Interviewer: The target is an Asp23/Gls24 family envelope stress response protein from Streptosporangiaceae.

Target sequence: MPAKTPAHEIADRVRQCPDVEGLSGGPFGVVATYLPGETVPGVAIRDDEVEISIVAKAGRPLPEIAGEVREAIKELTGGRAVNIHIGGLK

Starting nanobody, numbered sequentially: QVQLQESGGGLVQPGGSLRLSCAASGSISSIVLMGWYRQPPGKQREWVATINSRGSTKYADSVKGRFAISRDNAKNTVYLQMNDLKPEDTAVYYCNAISGFSLSWGQGTQVTVSS

Folding the sequences together gives this model.
């Protein structure tokens, strides 16, 4: 059974968090995964970390939103550290 | 560990309604997110709805306006109210729970929407 790529699976899980409005590659698109024929903005999987850049919903304390996102994807990161950037508010 | 038990599936005609329940037990104080997924016949499991510990909700576009996720903290139960059901909603519905220690899935409950 073909599986989603790790970047797509992580992106989907992040988008499913209620207080995440979207994923953003940030300035200059530096947080992204480049795949054949497409880009997964806001998700970068590196050797020792996963970097996530989100647009968060305004009103909730941002560290709480980041913590929720980190928990939501923890099983998908292969033991890598998870860095969450808040690239915008809506 | 979190244990999940779904119920409420069945056969319903198009336009009908069902309410699914997902009772959680075990280490429930650590749950950050609960949600519903579904697997239509011959297709991959797809996300339906999520609710967080503060009660905020989010829905897949295909169900927005027809389905409502809710929780009863006293009963440690999450519900999925499904209204205006369509044949394409036919699937096995799974509840999940995400905590800092694990992702737990229920065994699933079948929903069939057919004339």

Designer: All structures and binding effects here are model predictions, not experimental findings.

Interviewer: The first mutant changes the binder's arginine 54 to glutamine and serine 56 to glycine in CDR2, plus glycine 100 to tyrosine and leucine 103 to serine in CDR3. Arg54 salt-bridges target Glu64 but sits against Arg60. Ser56 grazes Pro18 and Asp19, Gly100's backbone hydrogen-bonds to Glu71 and Lys74, and Leu103 touches Glu75. Keep or toss?

Designer: Keep; predicted binding improves, making this the baseline. Gln54 meets target Arg60 without charge repulsion, though the salt bridge goes. Ser103 hydrogen-bonds to Glu75, and Tyr100 rests against Glu71. Better charge and polar matching may help, but no mutation is isolated.

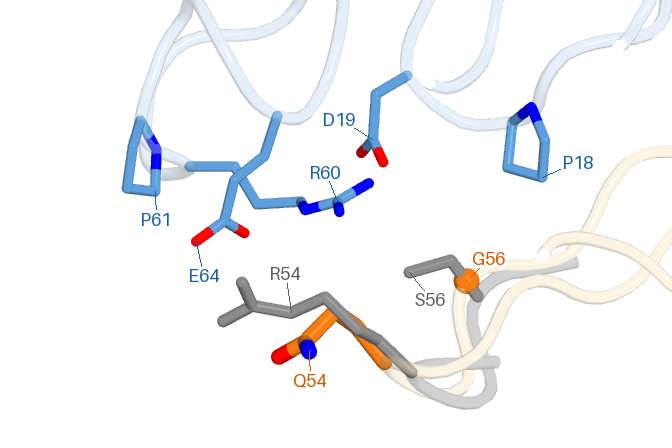
Arginine 54 to glutamine and serine 56 to glycine near target Pro18, Arg60 and Glu64, with old side chains gray, new ones orange and target residues blue. Dashes in these pictures mark polar contacts in a single prediction; a bond that most other predictions lack is treated as absent in the text.

Interviewer: Tyr100 also bonds to target Lys74 through its backbone. Before I order tyrosine 100 to glycine, is it expected to hurt binding?

Designer: No, it helps in the model and becomes the baseline. Gly100 hardly touches the target, but binder Leu33 regains contact with target Glu68, and Ile98 reaches Arg13. Perhaps the loop settles better without the ring.

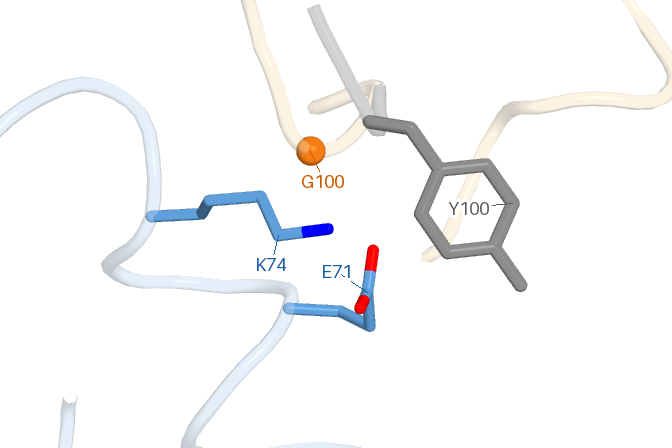
Tyrosine 100 to glycine near target Glu71 and Lys74, with the old binder overlaid on the new pose.

Interviewer: Take threonine 57 to tyrosine, lysine 58 to threonine, phenylalanine 101 to methionine and serine 103 to tyrosine. Thr57 grazes target Pro18, Lys58 hydrogen-bonds to the Arg15 and Val20 backbone, Phe101 touches Lys74, and Ser103 bonds to Glu75. What happens to the complex's strength?

Designer: It is predicted to weaken greatly, with no reliable placement of the binder. Threonine may be too short to replace Lys58, though the mutations share the blame.

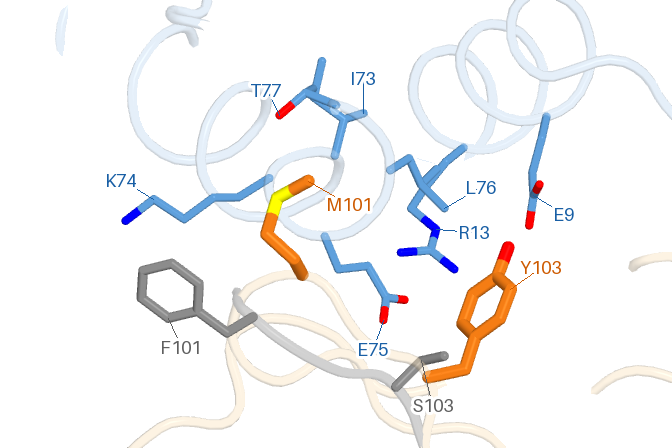
Serine 103 to tyrosine and phenylalanine 101 to methionine, overlaid on the earlier pose near target Arg13, Lys74 and Glu75.

Interviewer: Gly56 skims target Pro18. Rate glycine 56 to serine as positive, negative or null for affinity.

Designer: Null, the model suggests, so the baseline stays. Serine fits closer against Pro18, and binder Ser102 gains a backbone bond to target Glu75, without evident benefit.

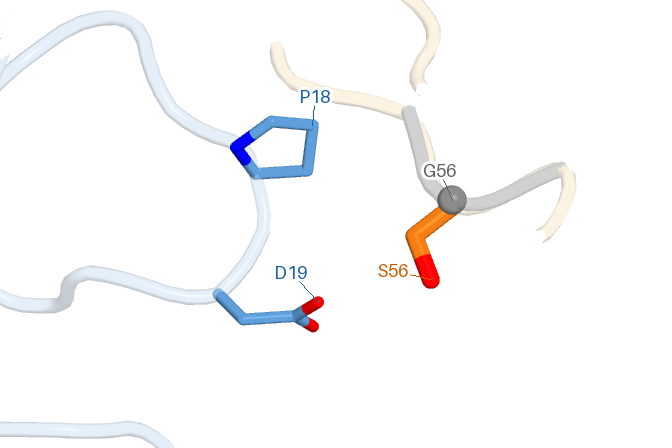
Glycine 56 to serine near target Pro18 and Asp19.

Interviewer: Besides bonding to the target backbone, CDR2's Lys58 lies against Gln16 and Pro18. Lysine 58 to aspartate: keep or toss?

Designer: Toss; predicted binding worsens sharply, and no dependable pose emerges. Lysine's positive tip probably satisfies backbone carbonyls where a target helix ends. Aspartate is short, negative and unable to donate those bonds.

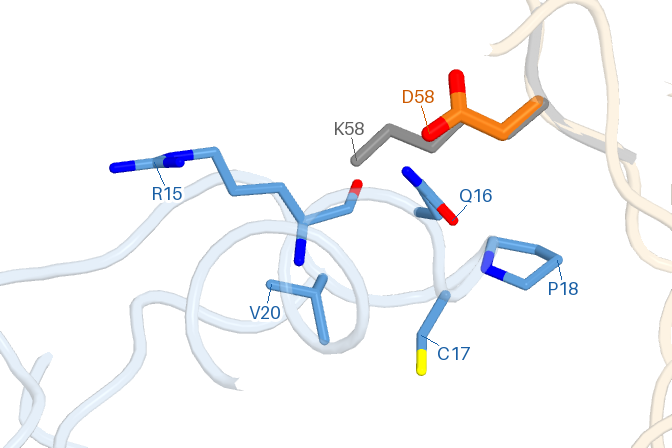
Lysine 58 to aspartate, overlaid on the earlier pose near target Arg15, Pro18 and Val20.

Interviewer: At that same backbone contact, would lysine 58 to methionine hurt binding?

Designer: Yes, predicted binding suffers badly, and the binder's position becomes uncertain. Methionine is long and flexible but lacks the amine, so shape alone seems insufficient.

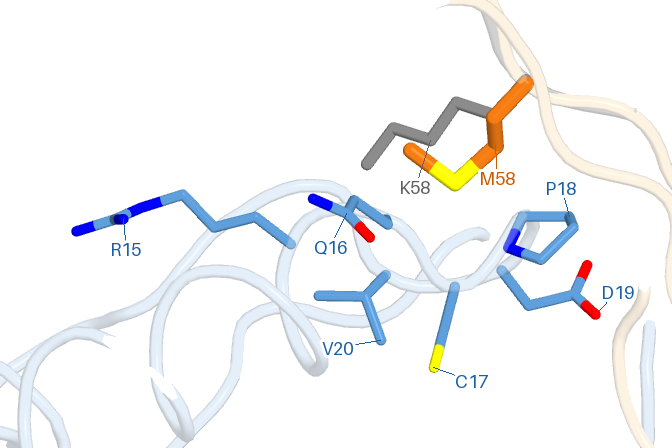
Lysine 58 to methionine, overlaid on the earlier pose near target Arg15, Pro18 and Val20.

Interviewer: Consider valine 32 to histidine in CDR1, with isoleucine 98 to leucine, phenylalanine 101 to proline and serine 103 to glycine. Val32 touches target Glu68 and Glu71, Ile98 touches Arg13 and Ala72, Phe101 meets Lys74, and Ser103 bonds to Glu75. What does this do to the complex?

Designer: It weakens it, by prediction. His32 hydrogen-bonds to target Glu68 and Leu98's backbone to Arg13. However, Pro101 leaves Lys74, Gly103 releases Glu75, and binder Asn52 loses its bond to Asp19. Those losses plausibly outweigh the gains.

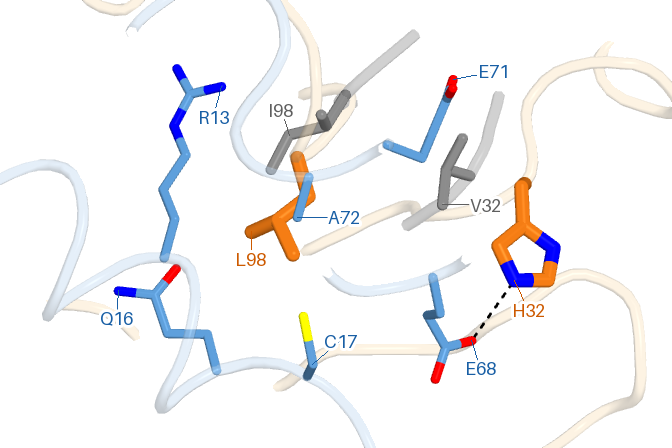
Isoleucine 98 to leucine and valine 32 to histidine near target Arg13, Gln16 and Glu68.

Interviewer: Rate leucine 33 to isoleucine, threonine 57 to asparagine, lysine 58 to arginine and serine 103 to tyrosine. The old residues meet target Glu68, Pro18, the Arg15 and Val20 backbone, and Glu75, respectively.

Designer: Strongly negative, most likely; the model finds no convincing arrangement. Arginine keeps the charge, but its broad tip may not fit where lysine's does. The other mutations could also be responsible.

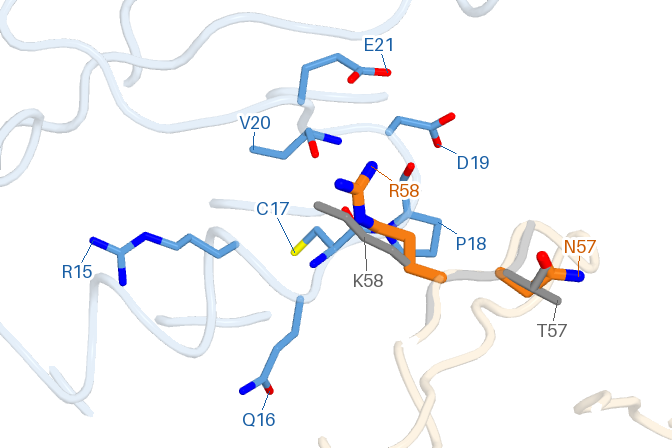
Lysine 58 to arginine and threonine 57 to asparagine, overlaid on the earlier pose near target Arg15, Pro18 and Val20.

Interviewer: Now threonine 50 to valine, lysine 58 to arginine, isoleucine 98 to methionine and serine 102 to glycine. Thr50 bonds to target Gln16's backbone and touches Pro18, Lys58 holds the neighboring backbone, Ile98 meets Arg13 and Ala72, and Ser102 grazes Glu75. Keep or toss?

Designer: Toss; computed binding is far worse, without a trustworthy pose. Valine lacks threonine's hydroxyl, so together with Arg58 it may disturb the bonding to the target backbone.

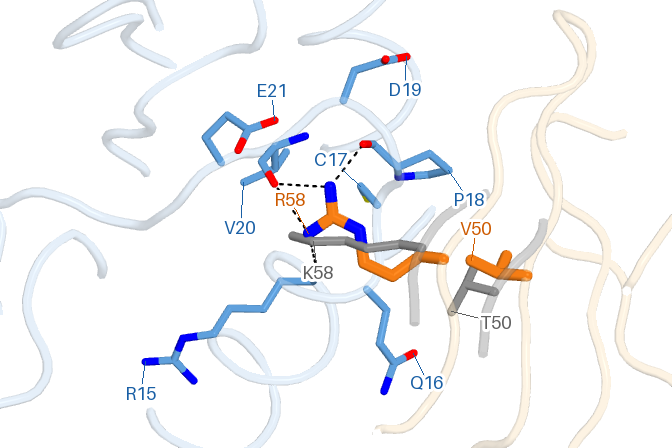
Lysine 58 to arginine and threonine 50 to valine near target Gln16, Pro18 and Val20.

Interviewer: Would leucine 33 to proline, asparagine 52 to alanine, isoleucine 98 to leucine and glycine 100 to phenylalanine hurt binding? Asn52 hydrogen-bonds to target Asp19 and Glu68, Leu33 touches Glu68, Ile98 meets Arg13 and Ala72, and Gly100 skims Glu71, Lys74 and Glu75.

Designer: Yes, severely in the prediction, which leaves the docking unresolved. Alanine cannot make Asn52's side-chain bonds, and proline may distort CDR1.

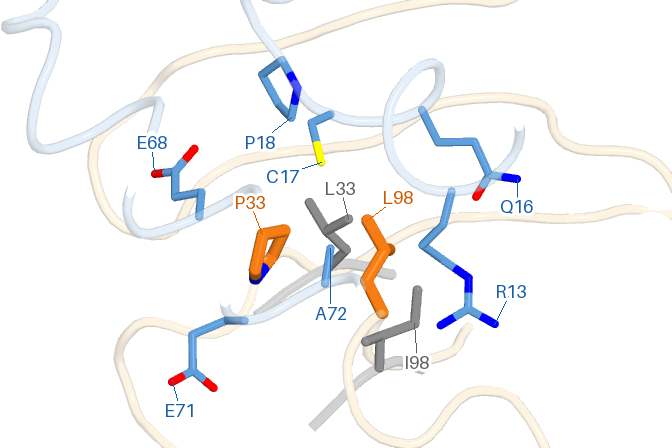
Isoleucine 98 to leucine and leucine 33 to proline near target Arg13, Glu68 and Ala72.

Interviewer: What about leucine 33 to phenylalanine, asparagine 52 to isoleucine, isoleucine 98 to leucine and serine 103 to arginine? The old residues contact target Glu68, Asp19, Ala72 and Glu75, respectively.

Designer: The modelled complex is much weaker, with no credible pose. Isoleucine would put a nonpolar group between acidic target residues, one possible cause among several.

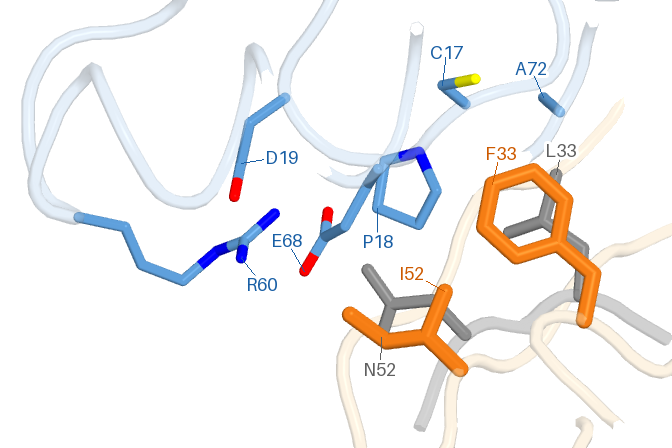
Asparagine 52 to isoleucine and leucine 33 to phenylalanine near target Pro18, Asp19 and Glu68.

Interviewer: Rate valine 32 to leucine, leucine 33 to tyrosine, threonine 57 to glutamate and isoleucine 98 to methionine. Val32, Leu33 and Ile98 line the target helix carrying Glu68 and Ala72, while Thr57 brushes Pro18.

Designer: Very negative, most likely, as the model cannot place the binder reliably. Larger side chains may crowd that helix, and Glu57 adds charge near an acidic patch.

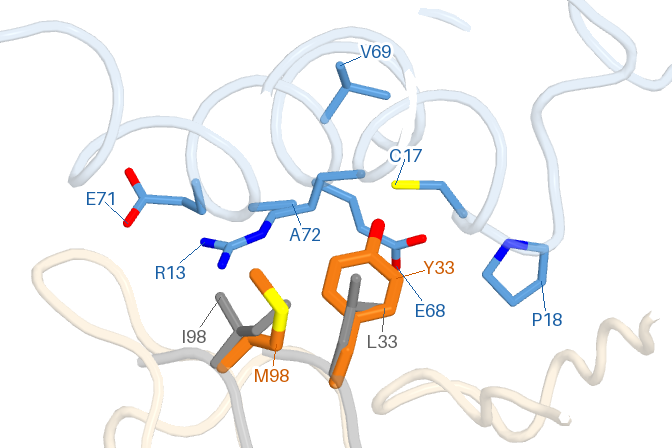
Leucine 33 to tyrosine and isoleucine 98 to methionine, overlaid on the earlier pose near target Arg13, Glu68 and Ala72.

Interviewer: Within CDR3, take glycine 100 to serine, phenylalanine 101 to leucine, serine 102 to threonine and serine 103 to phenylalanine. Gly100 and Ser102 graze the target, Phe101 touches its Lys74, and Ser103 bonds to its Glu75. Keep or toss?

Designer: Toss; predicted binding drops steeply. Ser100's backbone bonds to target Lys74, but Leu101 hardly reaches it. Phe103 lies against Arg13 and Glu75 without hydrogen bonding, and binder Ile98 loses Arg13. Giving up the polar grip on Glu75 may contribute.

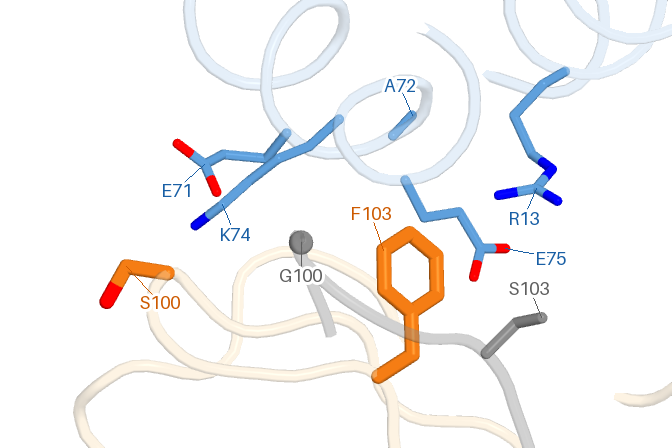
Serine 103 to phenylalanine and glycine 100 to serine near target Arg13, Lys74 and Glu75.

Interviewer: Before I order asparagine 52 to lysine, glycine 100 to proline, serine 102 to aspartate and serine 103 to threonine, would they hurt binding? Asn52 bridges target Asp19 and Glu68, and the others touch Glu75, Ser103 most firmly.

Designer: Yes, predicted binding suffers greatly, and no clear pose remains. Lysine may be too long despite its complementary charge, proline restricts the loop, and Asp102 could repel target Glu75.

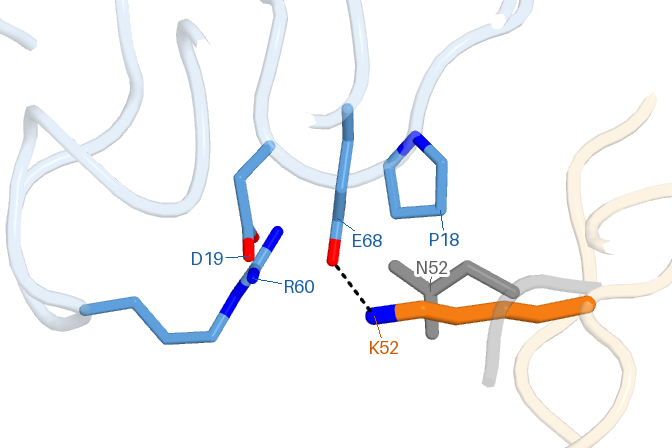
Asparagine 52 to lysine near target Asp19, Arg60 and Glu68.

Interviewer: What do leucine 33 to glutamate, threonine 50 to alanine, glycine 100 to alanine and serine 103 to valine do? Leu33 touches target Glu68, Thr50 bonds to Gln16, Gly100 skims Lys74, and Ser103 bonds to Glu75.

Designer: They weaken the computed complex drastically, leaving its geometry uncertain. Glu33 would face target Glu68's like charge, and positions 50 and 103 lose their hydroxyls. Any of these could matter.

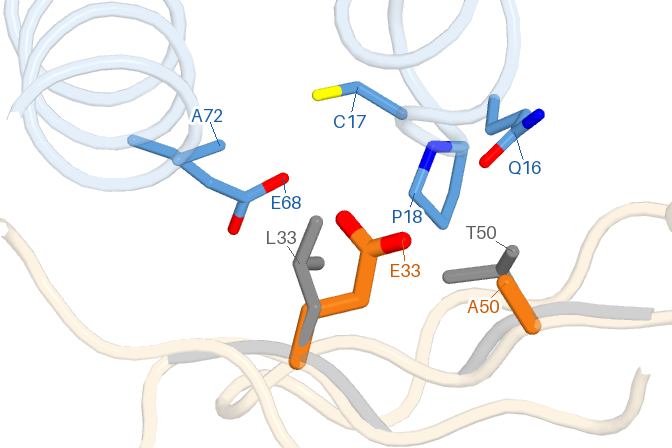
Leucine 33 to glutamate and threonine 50 to alanine, overlaid on the earlier pose near target Gln16, Pro18 and Glu68.

Interviewer: Ser102 only brushes target Glu75. Rate serine 102 to glycine.

Designer: Null, most likely, so the baseline stands. Glycine makes the same faint contact, suggesting this side chain contributes little.

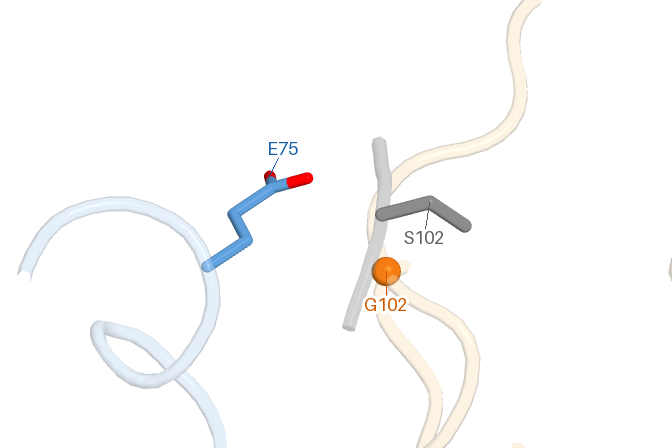
Serine 102 to glycine near target Glu75.

Interviewer: Lysine 58 to phenylalanine replaces the residue bonding to the target's Arg15 and Val20 backbone. Keep or toss?

Designer: Toss; predicted binding is far poorer, with no settled pose. A ring might cover target Pro18, but like methionine it cannot donate those bonds.

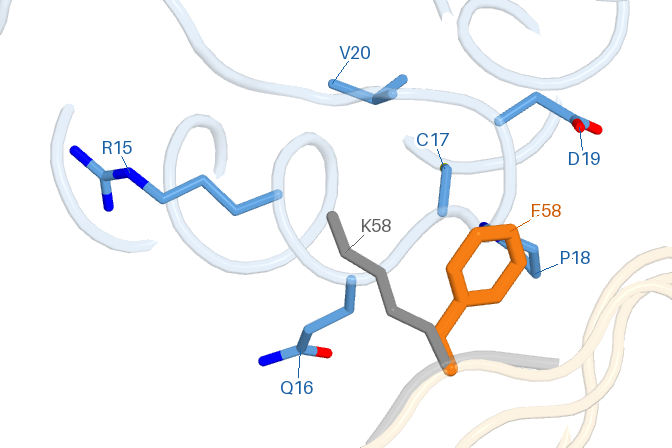
Lysine 58 to phenylalanine, overlaid on the earlier pose near target Arg15, Pro18 and Val20.

Interviewer: Asn52 bonds to target Asp19 and Glu68 and touches Pro18. Does asparagine 52 to threonine hurt binding?

Designer: Yes, heavily in the model. Thr52 still touches Pro18 and Glu68, but its hydrogen bonds are gone, and binder Ile98 loses target Ala72. Threonine probably lacks the reach of asparagine's amide.

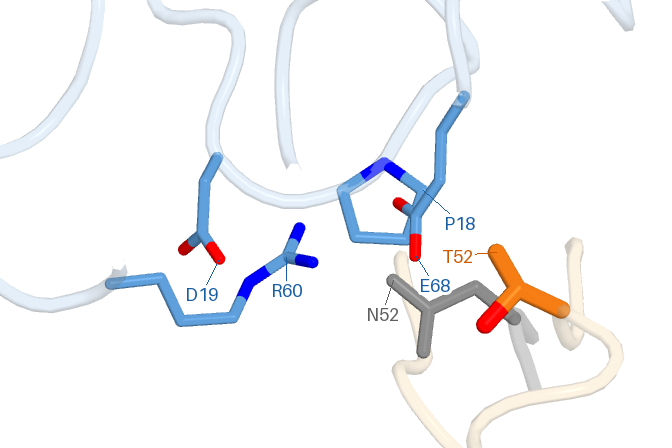
Asparagine 52 to threonine near target Pro18, Asp19 and Glu68.

Interviewer: Which design is best overall?

Designer: The second mutant, which differs from the start by arginine 54 to glutamine, serine 56 to glycine and leucine 103 to serine. Its predicted binding is far better, with moderate confidence in the interface.

Its sequence: QVQLQESGGGLVQPGGSLRLSCAASGSISSIVLMGWYRQPPGKQREWVATINSQGGTKYADSVKGRFAISRDNAKNTVYLQMNDLKPEDTAVYYCNAISGFSSSWGQGTQVTVSS

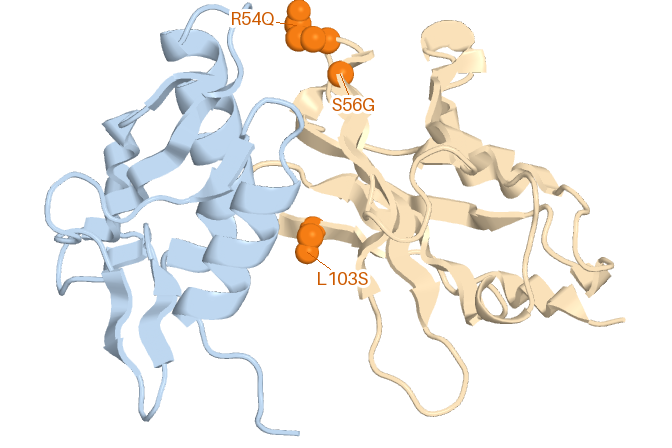
The final complex, with the target pale blue, the binder pale orange and side chains that differ from the start as orange spheres.

Interviewer: What does this target want from a binder?

Designer: Most clearly, the predictions favor Lys58 donating hydrogen bonds to the target backbone at Arg15 and Val20, and Asn52 bridging target Asp19 and Glu68. Every single mutation at either position fares far worse. The binder's Thr50 and framework Tyr37 and Trp47 add contacts around target Gln16.

With less certainty, they favor neutral Gln54 beside target Arg60, small polar Ser103 at Glu75, Phe101 against Lys74, and moderately sized hydrophobic residues at 32, 33 and 98 along the helix carrying Glu68. Glycine beats tyrosine at 100, while 56 and 102 accept glycine or serine. The predictions argue against removing hydrogen-bond donors and, more tentatively, against crowding that helix or facing its glutamates with negative charge.